The target is an Hpt domain-containing protein from Alphaproteobacteria.

Target sequence: MPDKVIDFDHLEKYVAGDDALRDEILEIFTEQVDNLIQQFDVFQPDEGWKNTAHTLKGAARGVGAWNLGKLCEEAEKMVGPAPAKQEARATALVSLRHLARAAAEEANSLRMAEAG

Starting binder sequence: SEYTEGFTPLEKKELALRFKMVKIMAKIVEGLEKLGIEINQEFDDDELIEQVADKMENGPNAEEASEKYGDLLEELKKLNAELKEVIAAIEAEN

This is the structural model for those sequences.
């Protein structure tokens, strides 16, 4: 079940068959992904990094993108005084972009498969 | 590498560039701090590189800072330019 990018069964249960609500949630998610991924910066201050990761975590969990949400949770902790912090951020940013794009693509596919 | 399963060749290149840049920036910042030059890291990547360049040229001990770390800064700028090209190429694939 969670090996998909978006847990469609979770989302369907949550919206209780309201296709318009589901499509709106998925559309908002894809817009948030596009905006938030561009805000990550390896050298940026801790507060900016943490807040961006926290917000993307909430968006991911809202649509059932559990693996993206878990990665965001790990990224959210990459703060504080440590030289390895920025190396961890570099790996996380590339992984976040990769997985977030896969989630956005699946969100769009789910909207189209339902014929609106 | 294997821990980047599923990454495209461009994504692997992005990661390699970012690791090199992190290592070089850490060396520059640590070295400048030993020369009494504080680097404020409350900036994004581009602004941080610009601050480093400015303080190496115009800050305290600038001649020694430029002599010791000027080549590293030029490599960092080159890597940053490559990184921007790689990110643009990745975005064009989507």
């Amino acid at each position: 079940m969670p090996d998909k990018v978006i847990d469609f069964d979770h989302l369907e249960k949550y919206v209780a068959g309201d296709d318009a609500l589901r499509d709106e949630i998925l559309e908002i998610f894809t817009e948030q992904v596009d905006n938030l991924i561009q805000q990550f910066d390896v050298f940026q201050p801790d507060e900016g990094w943490k807040n961006t990761a926290h917000t993307l975590k909430g968006a991911a969990r809202g649509v059932g993108a559990w693996n993206l949400g878990k990665l965001c949770e790990e990224a959210e902790k990459m703060v504080g005084p440590a030289p390895a912090k920025q190396e961890a951020r570099a790996t996380a940013l590339v992984s976040l972009r990769h997985l977030a794009r896969a989630a956005a693509e699946e969100a769009n596919s789910l909207r189209m498969a339902e014929a609106g | 590498s294997e821990y980047t399963e599923g990454f495209t060749p461009l994504e692997k290149k992005e990661l390699a560039l970012r690791f090199k840049m992190v290592k070089i920036m850490a060396k520059i910042v640590e070295g400048l701090e030993k020369l009494g030059i504080e680097i404020n890291q409350e900036f994004d990547d581009d602004e941080l590189i610009e601050q480093v360049a400015d303080k190496m040229e115009n800050g305290p001990n600038a001649e020694e800072a430029s002599e010791k770390y000027g080549d590293l800064l030029e490599e960092l700028k080159k890597l940053n330019a490559e990184l921007k090209e790689v990110i643009a190429a990745i975005e064009a694939e989507n």

All structures and binding changes here are computed predictions, unconfirmed by measurement.

With the starting binder as the baseline, is the L15A, V22A variant predicted to be affinity-enhancing, affinity-reducing or neutral? Strongly affinity-reducing, so the baseline stays. Both positions lie in the binder's first helix, where L15 rests on target A90, T91 and V94, and V22 on target F43, Q86 and E87. The variant cannot be placed reliably on the target. Alanine is probably too short to fill these spaces, though the two replacements cannot be judged separately.

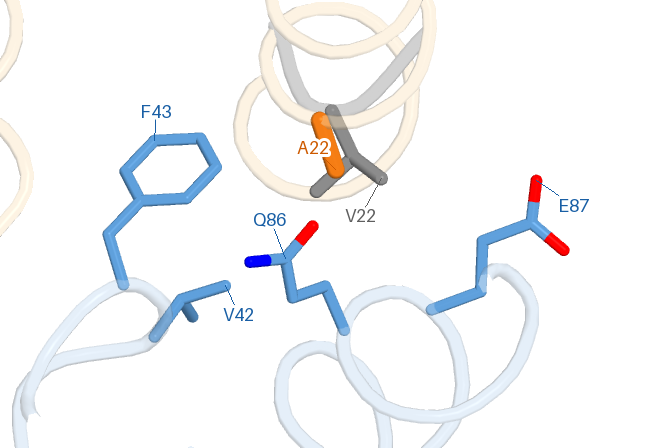
V22A is overlaid on the baseline pose, with the old side chain gray, the new one orange and target V42, F43, Q86 and E87 blue. Each close-up shows one of several predicted models, with close polar atoms joined by dashes; some don't hold up in repeat predictions, and the text doesn't count them.

What are E11Q and L15S expected to do to affinity for the target? They lower it, and neither is kept. In the first helix, binder E11 lies against target H98 and hydrogen-bonds to it, while L15 covers target A90, T91 and V94. The new contacts are unknown because the bound arrangement is uncertain. A small, polar serine plausibly suits that largely nonpolar patch poorly, but the glutamine may also contribute.

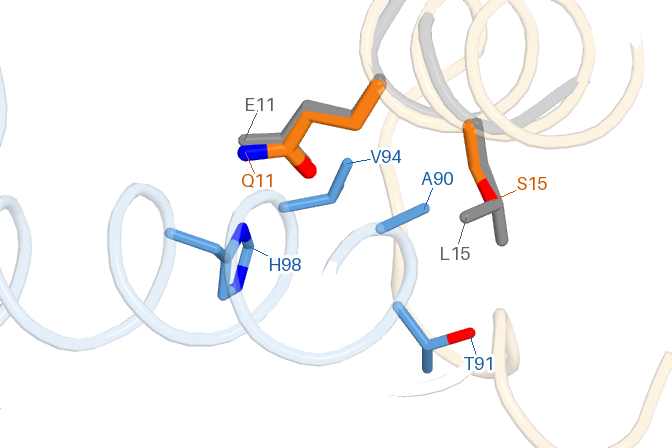
E11Q and L15S are overlaid on the baseline pose beside target A90, T91, V94 and H98.

What do V22R and N94D do to predicted binding? They weaken it greatly, and the baseline stands. Binder V22 fits against target F43, Q86 and E87, and the binder's terminal N94 touches target R101. No dependable pose emerges for the variant. The long, charged arginine may not fit where a compact valine sits.

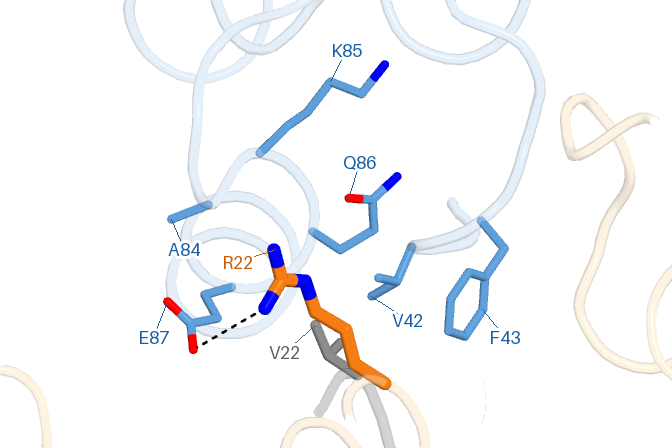
V22R is shown with target V42, F43, A84, K85, Q86 and E87.

How would you classify the predicted effect of V22R paired with N94L: affinity-enhancing, affinity-reducing or neutral? Sharply affinity-reducing, and the pair is dropped. Again the complex is too uncertain to assign contacts. Since the loss is large whether binder position 94 is acidic or hydrophobic, the shared arginine is the likelier cause, although it is not tested alone.

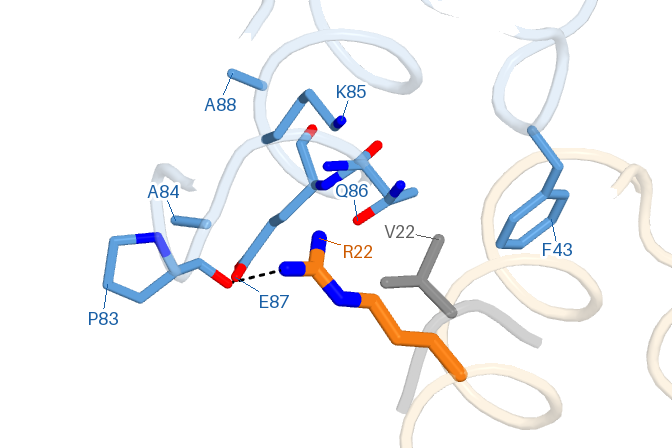
V22R appears with target F43 and the stretch from P83 to A88.

Can you tell what E2F does to computed affinity? It raises it, and this variant becomes the baseline. Position 2 sits in the binder's opening loop, and neither the glutamate nor the phenylalanine holds a consistent contact with the target in this round. The replacement trades a negative charge for an aromatic ring, but the contacts do not explain the gain.

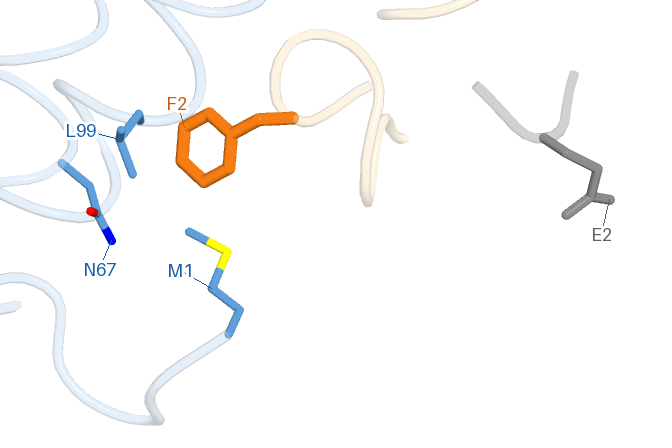
E2F is shown with target M1, N67 and L99, the old binder superposed on the new pose.

What do Y3N and F7L do to modelled binding? They strengthen it greatly, and both join the baseline. In the opening loop, binder Y3 makes a backbone hydrogen bond to target S95, which N3 only grazes. Binder L7 keeps the contacts of F7 with target V94 and H98 but leaves S95. Elsewhere, binder E91 gains a hydrogen bond to target Q38, and binder N94 settles against target R101. Smaller side chains may let the loop seat better, though neither replacement can take the credit alone.

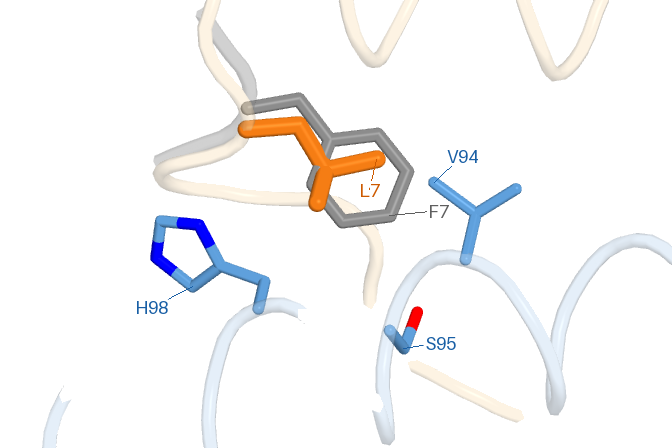
F7L is shown beside target V94, S95 and H98.

Is E11L predicted to enhance affinity, reduce it or be neutral? It reduces it sharply, so E11 stays. In the first helix, the leucine lies against target V94, R97 and H98 but cannot make the glutamate's hydrogen bond to H98. Binder D45 also trades a hydrogen bond to target V42 for one to D41, and binder E91 loses its bond to target Q38. Leucine's packing apparently does not repay the loss of an acidic group beside these basic residues.

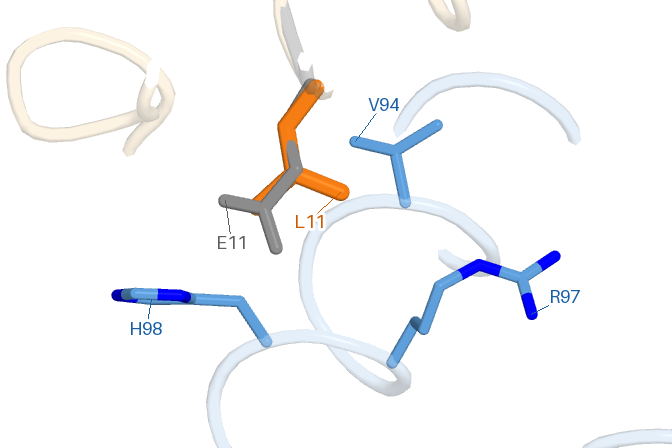
E11L is shown with target V94, R97 and H98.

What is G6L expected to do to affinity? It leaves it about unchanged and is not adopted. Glycine and leucine alike merely brush target H98 from the opening loop. Binder F2, which by now rests on target E74, A75 and M78, shifts to target H98 and L99. The added side chain seems to find little to grip.

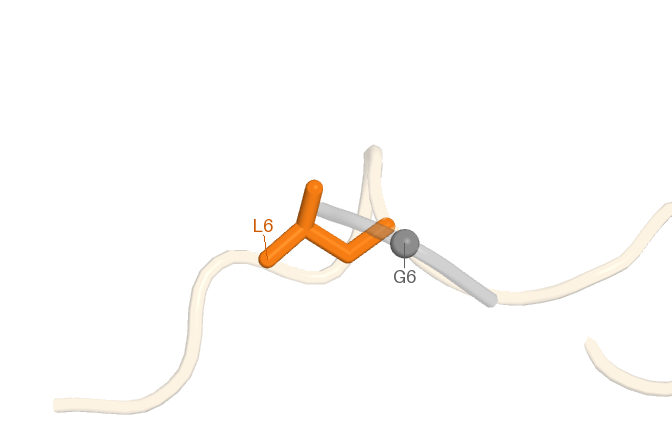
G6L is shown with no target residue near enough to draw.

What do the binder replacements R18Y and F43S do to predicted binding? They weaken it, and both are discarded. In the first helix, R18 lies on target V42, A90 and L93, near the like charge of target R97. Tyrosine keeps that packing, adds target V94 and removes the charge, while binder loop position 43 hardly meets the target either way. Binder E11 gains a salt bridge to target R101, but binder F2 leaves target A75, and hydrogen bonds to target V42 and Q38 disappear. The local contacts do not explain the decline, so these indirect losses may matter.

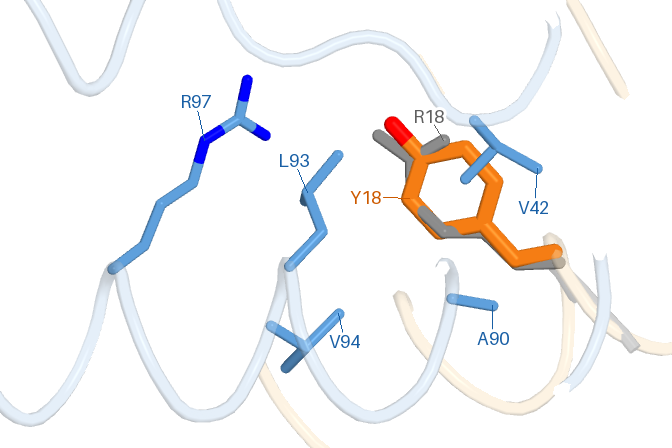
R18Y is shown among target V42, A90, L93, V94 and R97.

Would you classify E42K as affinity-enhancing, affinity-reducing or neutral in the predictions? Neutral, and the baseline keeps its glutamate. Binder E42, in the loop before the second helix, leans on target P45, whereas the lysine only skims target F43, Q44 and P45. Tolerance of a charge reversal suggests that the charge here contributes little in this baseline.

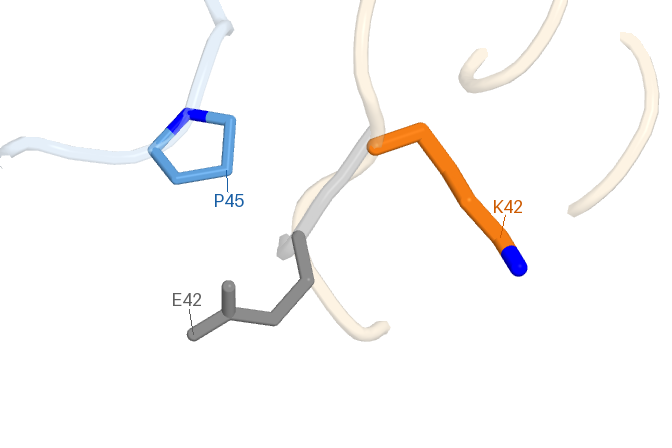
E42K is shown next to target P45.

What do G6Q and L15Y do to computed affinity for the target? They lower it steeply, and neither is carried forward. Binder G6 scarcely reaches target H98, while L15 sits on target A90, T91 and V94. The variant has no trustworthy bound pose. Since position 6 tolerates leucine, suspicion falls on the tyrosine, whose ring and hydroxyl may be too bulky for the space between the helices.

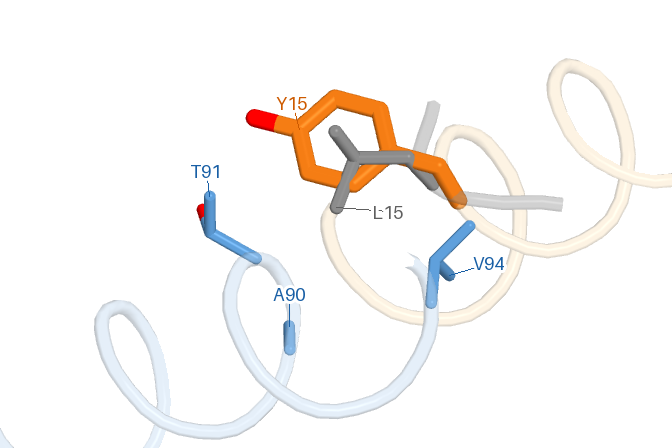
L15Y is shown with target A90, T91 and V94.

What do F19K and D45T do to modelled binding? They strengthen it, and both enter the baseline. In the first helix, F19 lies on target E87 and A90, whereas K19 only grazes A90 and T91. In the second helix, binder D45 sits close to the similarly charged target D41. T45 instead hydrogen-bonds to D41 through both side chain and backbone and stays against target F43, though the bonds to the backbone of target V42 and F43 go. Among other shifts, binder A26 gains contact with target P83 and binder R18 leaves target A90. Relief of charge repulsion is a plausible reason, but the round does not isolate it.

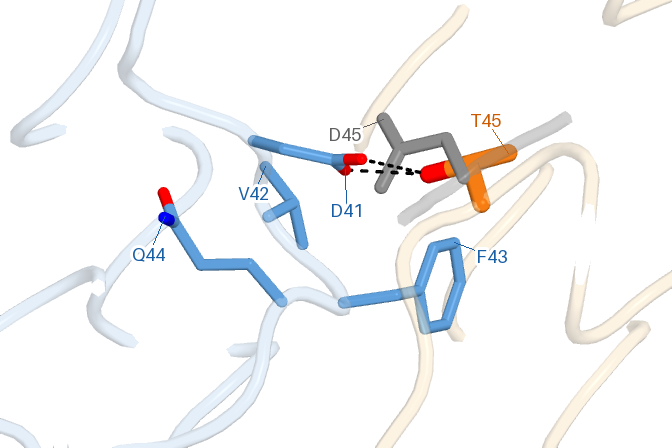
D45T is shown with target D41, V42, F43 and Q44.

Is the N3E, K19S variant expected to be affinity-enhancing, affinity-reducing or neutral? Neutral, leaving the baseline as it is. Binder position 3 hydrogen-bonds to target S95 through its backbone, which glutamate supplies as well as asparagine does. Binder S19, like the lysine, makes only glancing contact with target A90. Neither side chain appears to carry much of the interface.

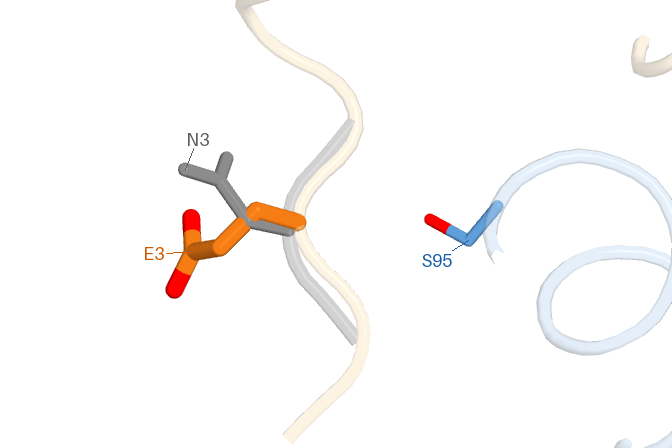
N3E is shown beside target S95.

Can you tell what F2E and N3F do to predicted affinity? They leave it much the same and are not kept. Binder F2 now spreads over target L71, E74, A75, M78, A92, S95 and L96. Glutamate gives this up and sits near the like charge of target E74. Meanwhile, binder F3 retains the backbone bond to target S95 and lays its ring on L71 and L99. One aromatic residue in this loop may be standing in for another.

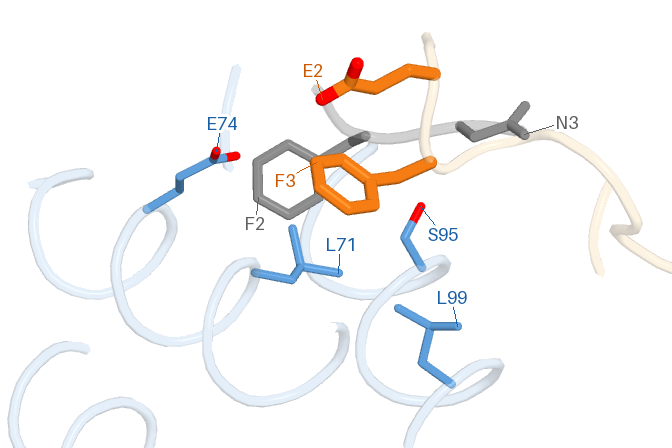
F2E and N3F are shown with target L71, E74, S95 and L99, the old binder superposed on the new pose.

What do E14L and E42P do to computed binding? They weaken it severely, so both glutamates remain. In the first helix, L14 still touches target V94 but forfeits the salt bridge from E14 to target R97. In this baseline, binder E42 rests on target P45 and pairs with K85, while proline only brushes target F43 and P45. The backbone bond from binder N3 to target S95 also goes, along with packing on target L96 and E87. Lost charge pairs, a loop constrained by proline, or both could be responsible.

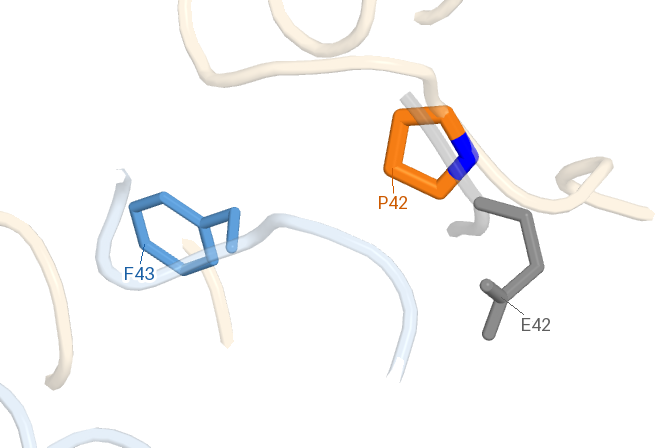
E42P is shown with target F43, the old binder superposed on the new pose.

How would you classify the predicted effect of V22M with I87N on affinity: enhancing, reducing or neutral? Neutral, and the baseline holds. Binder M22 keeps the valine's contacts with target Q86 and E87 but loses that with F43. In the binder's third helix, position 87 hardly reaches target R97 before or after. Flexible, uncharged methionine seems acceptable at a site where variants carrying alanine or arginine fare badly.

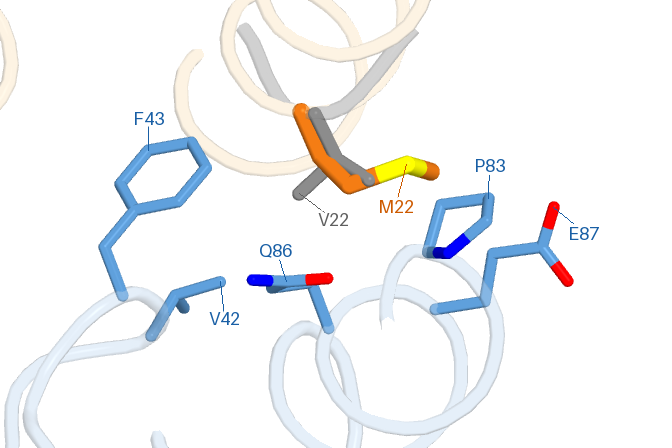
V22M is shown among target V42, F43, P83, Q86 and E87.

What are Q41E and T45I expected to do to affinity? They lower it, and neither is retained. Binder loop residue Q41 hydrogen-bonds to target Q86, whereas glutamate only skims it. Binder I45 still lies on target F43 but lacks the threonine's hydrogen bonds to target D41. Binder A26 also leaves target P83, although binder E91 regains its bond to target Q38. Lost polar contacts at either replaced position could account for the drop.

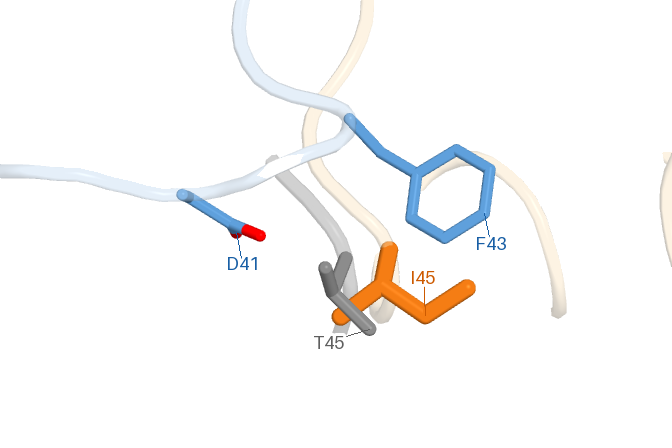
T45I is shown with target D41 and F43.

What do E11W and E91D do to predicted binding? Nothing notable; it holds steady, and the baseline is unchanged. Binder position 11 loses its hydrogen bond to target H98 and its salt bridge to R101, but tryptophan stretches across target V94, R97, H98 and R101. In the third helix, binder D91 keeps the salt bridge to target R101 and adds one to R97. The opening loop loses contact with target V94 and L96. The broad ring, the added charge pair or both may compensate in a way that leucine at position 11 does not.

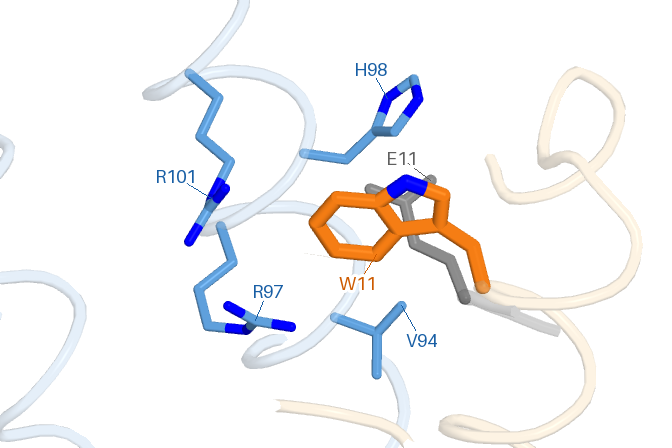
E11W is shown with target V94, R97, H98 and R101.

The best design overall carries E2F, Y3N, F7L, F19K and D45T. Its interface is modelled with confidence, and it is predicted to bind far better than the starting binder.

Its sequence is: SFNTEGLTPLEKKELALRKKMVKIMAKIVEGLEKLGIEINQEFDTDELIEQVADKMENGPNAEEASEKYGDLLEELKKLNAELKEVIAAIEAEN

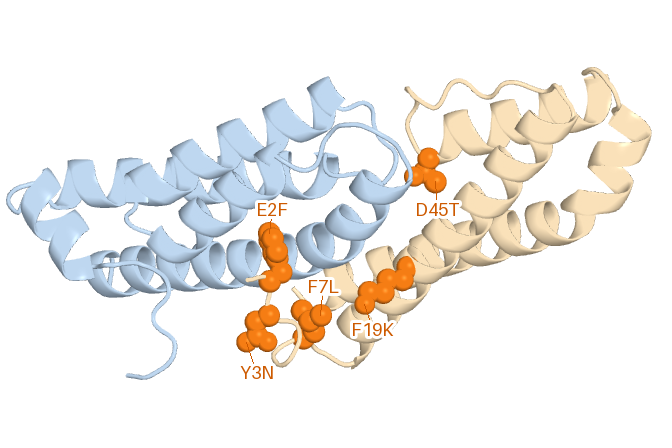
The whole final complex shows the target in pale blue and the binder in pale orange, with side chains that differ from the start as orange spheres.

The predictions favor a binder whose first helix presents medium-sized hydrophobic side chains: leucine at position 15 against target A90, T91 and V94, and valine or methionine at 22 against target Q86 and E87. They favor acidic partners for target R97, H98 and R101, supplied by binder E11, E14 and E91, although tryptophan at 11 is tolerated alongside D91. Near target D41 and Q86 they prefer uncharged hydrogen-bonding residues, binder T45 and Q41 respectively. The opening loop does well with an aromatic ring at position 2 or 3 and leucine at 7, while binder position 19 accepts lysine or serine.

On the binder, the predictions disfavor leucine at 11. Less certainly, because these replacements come in pairs, they also argue against very small or aromatic residues at 15, alanine or arginine at 22, and the combinations R18Y with F43S, E14L with E42P, and Q41E with T45I.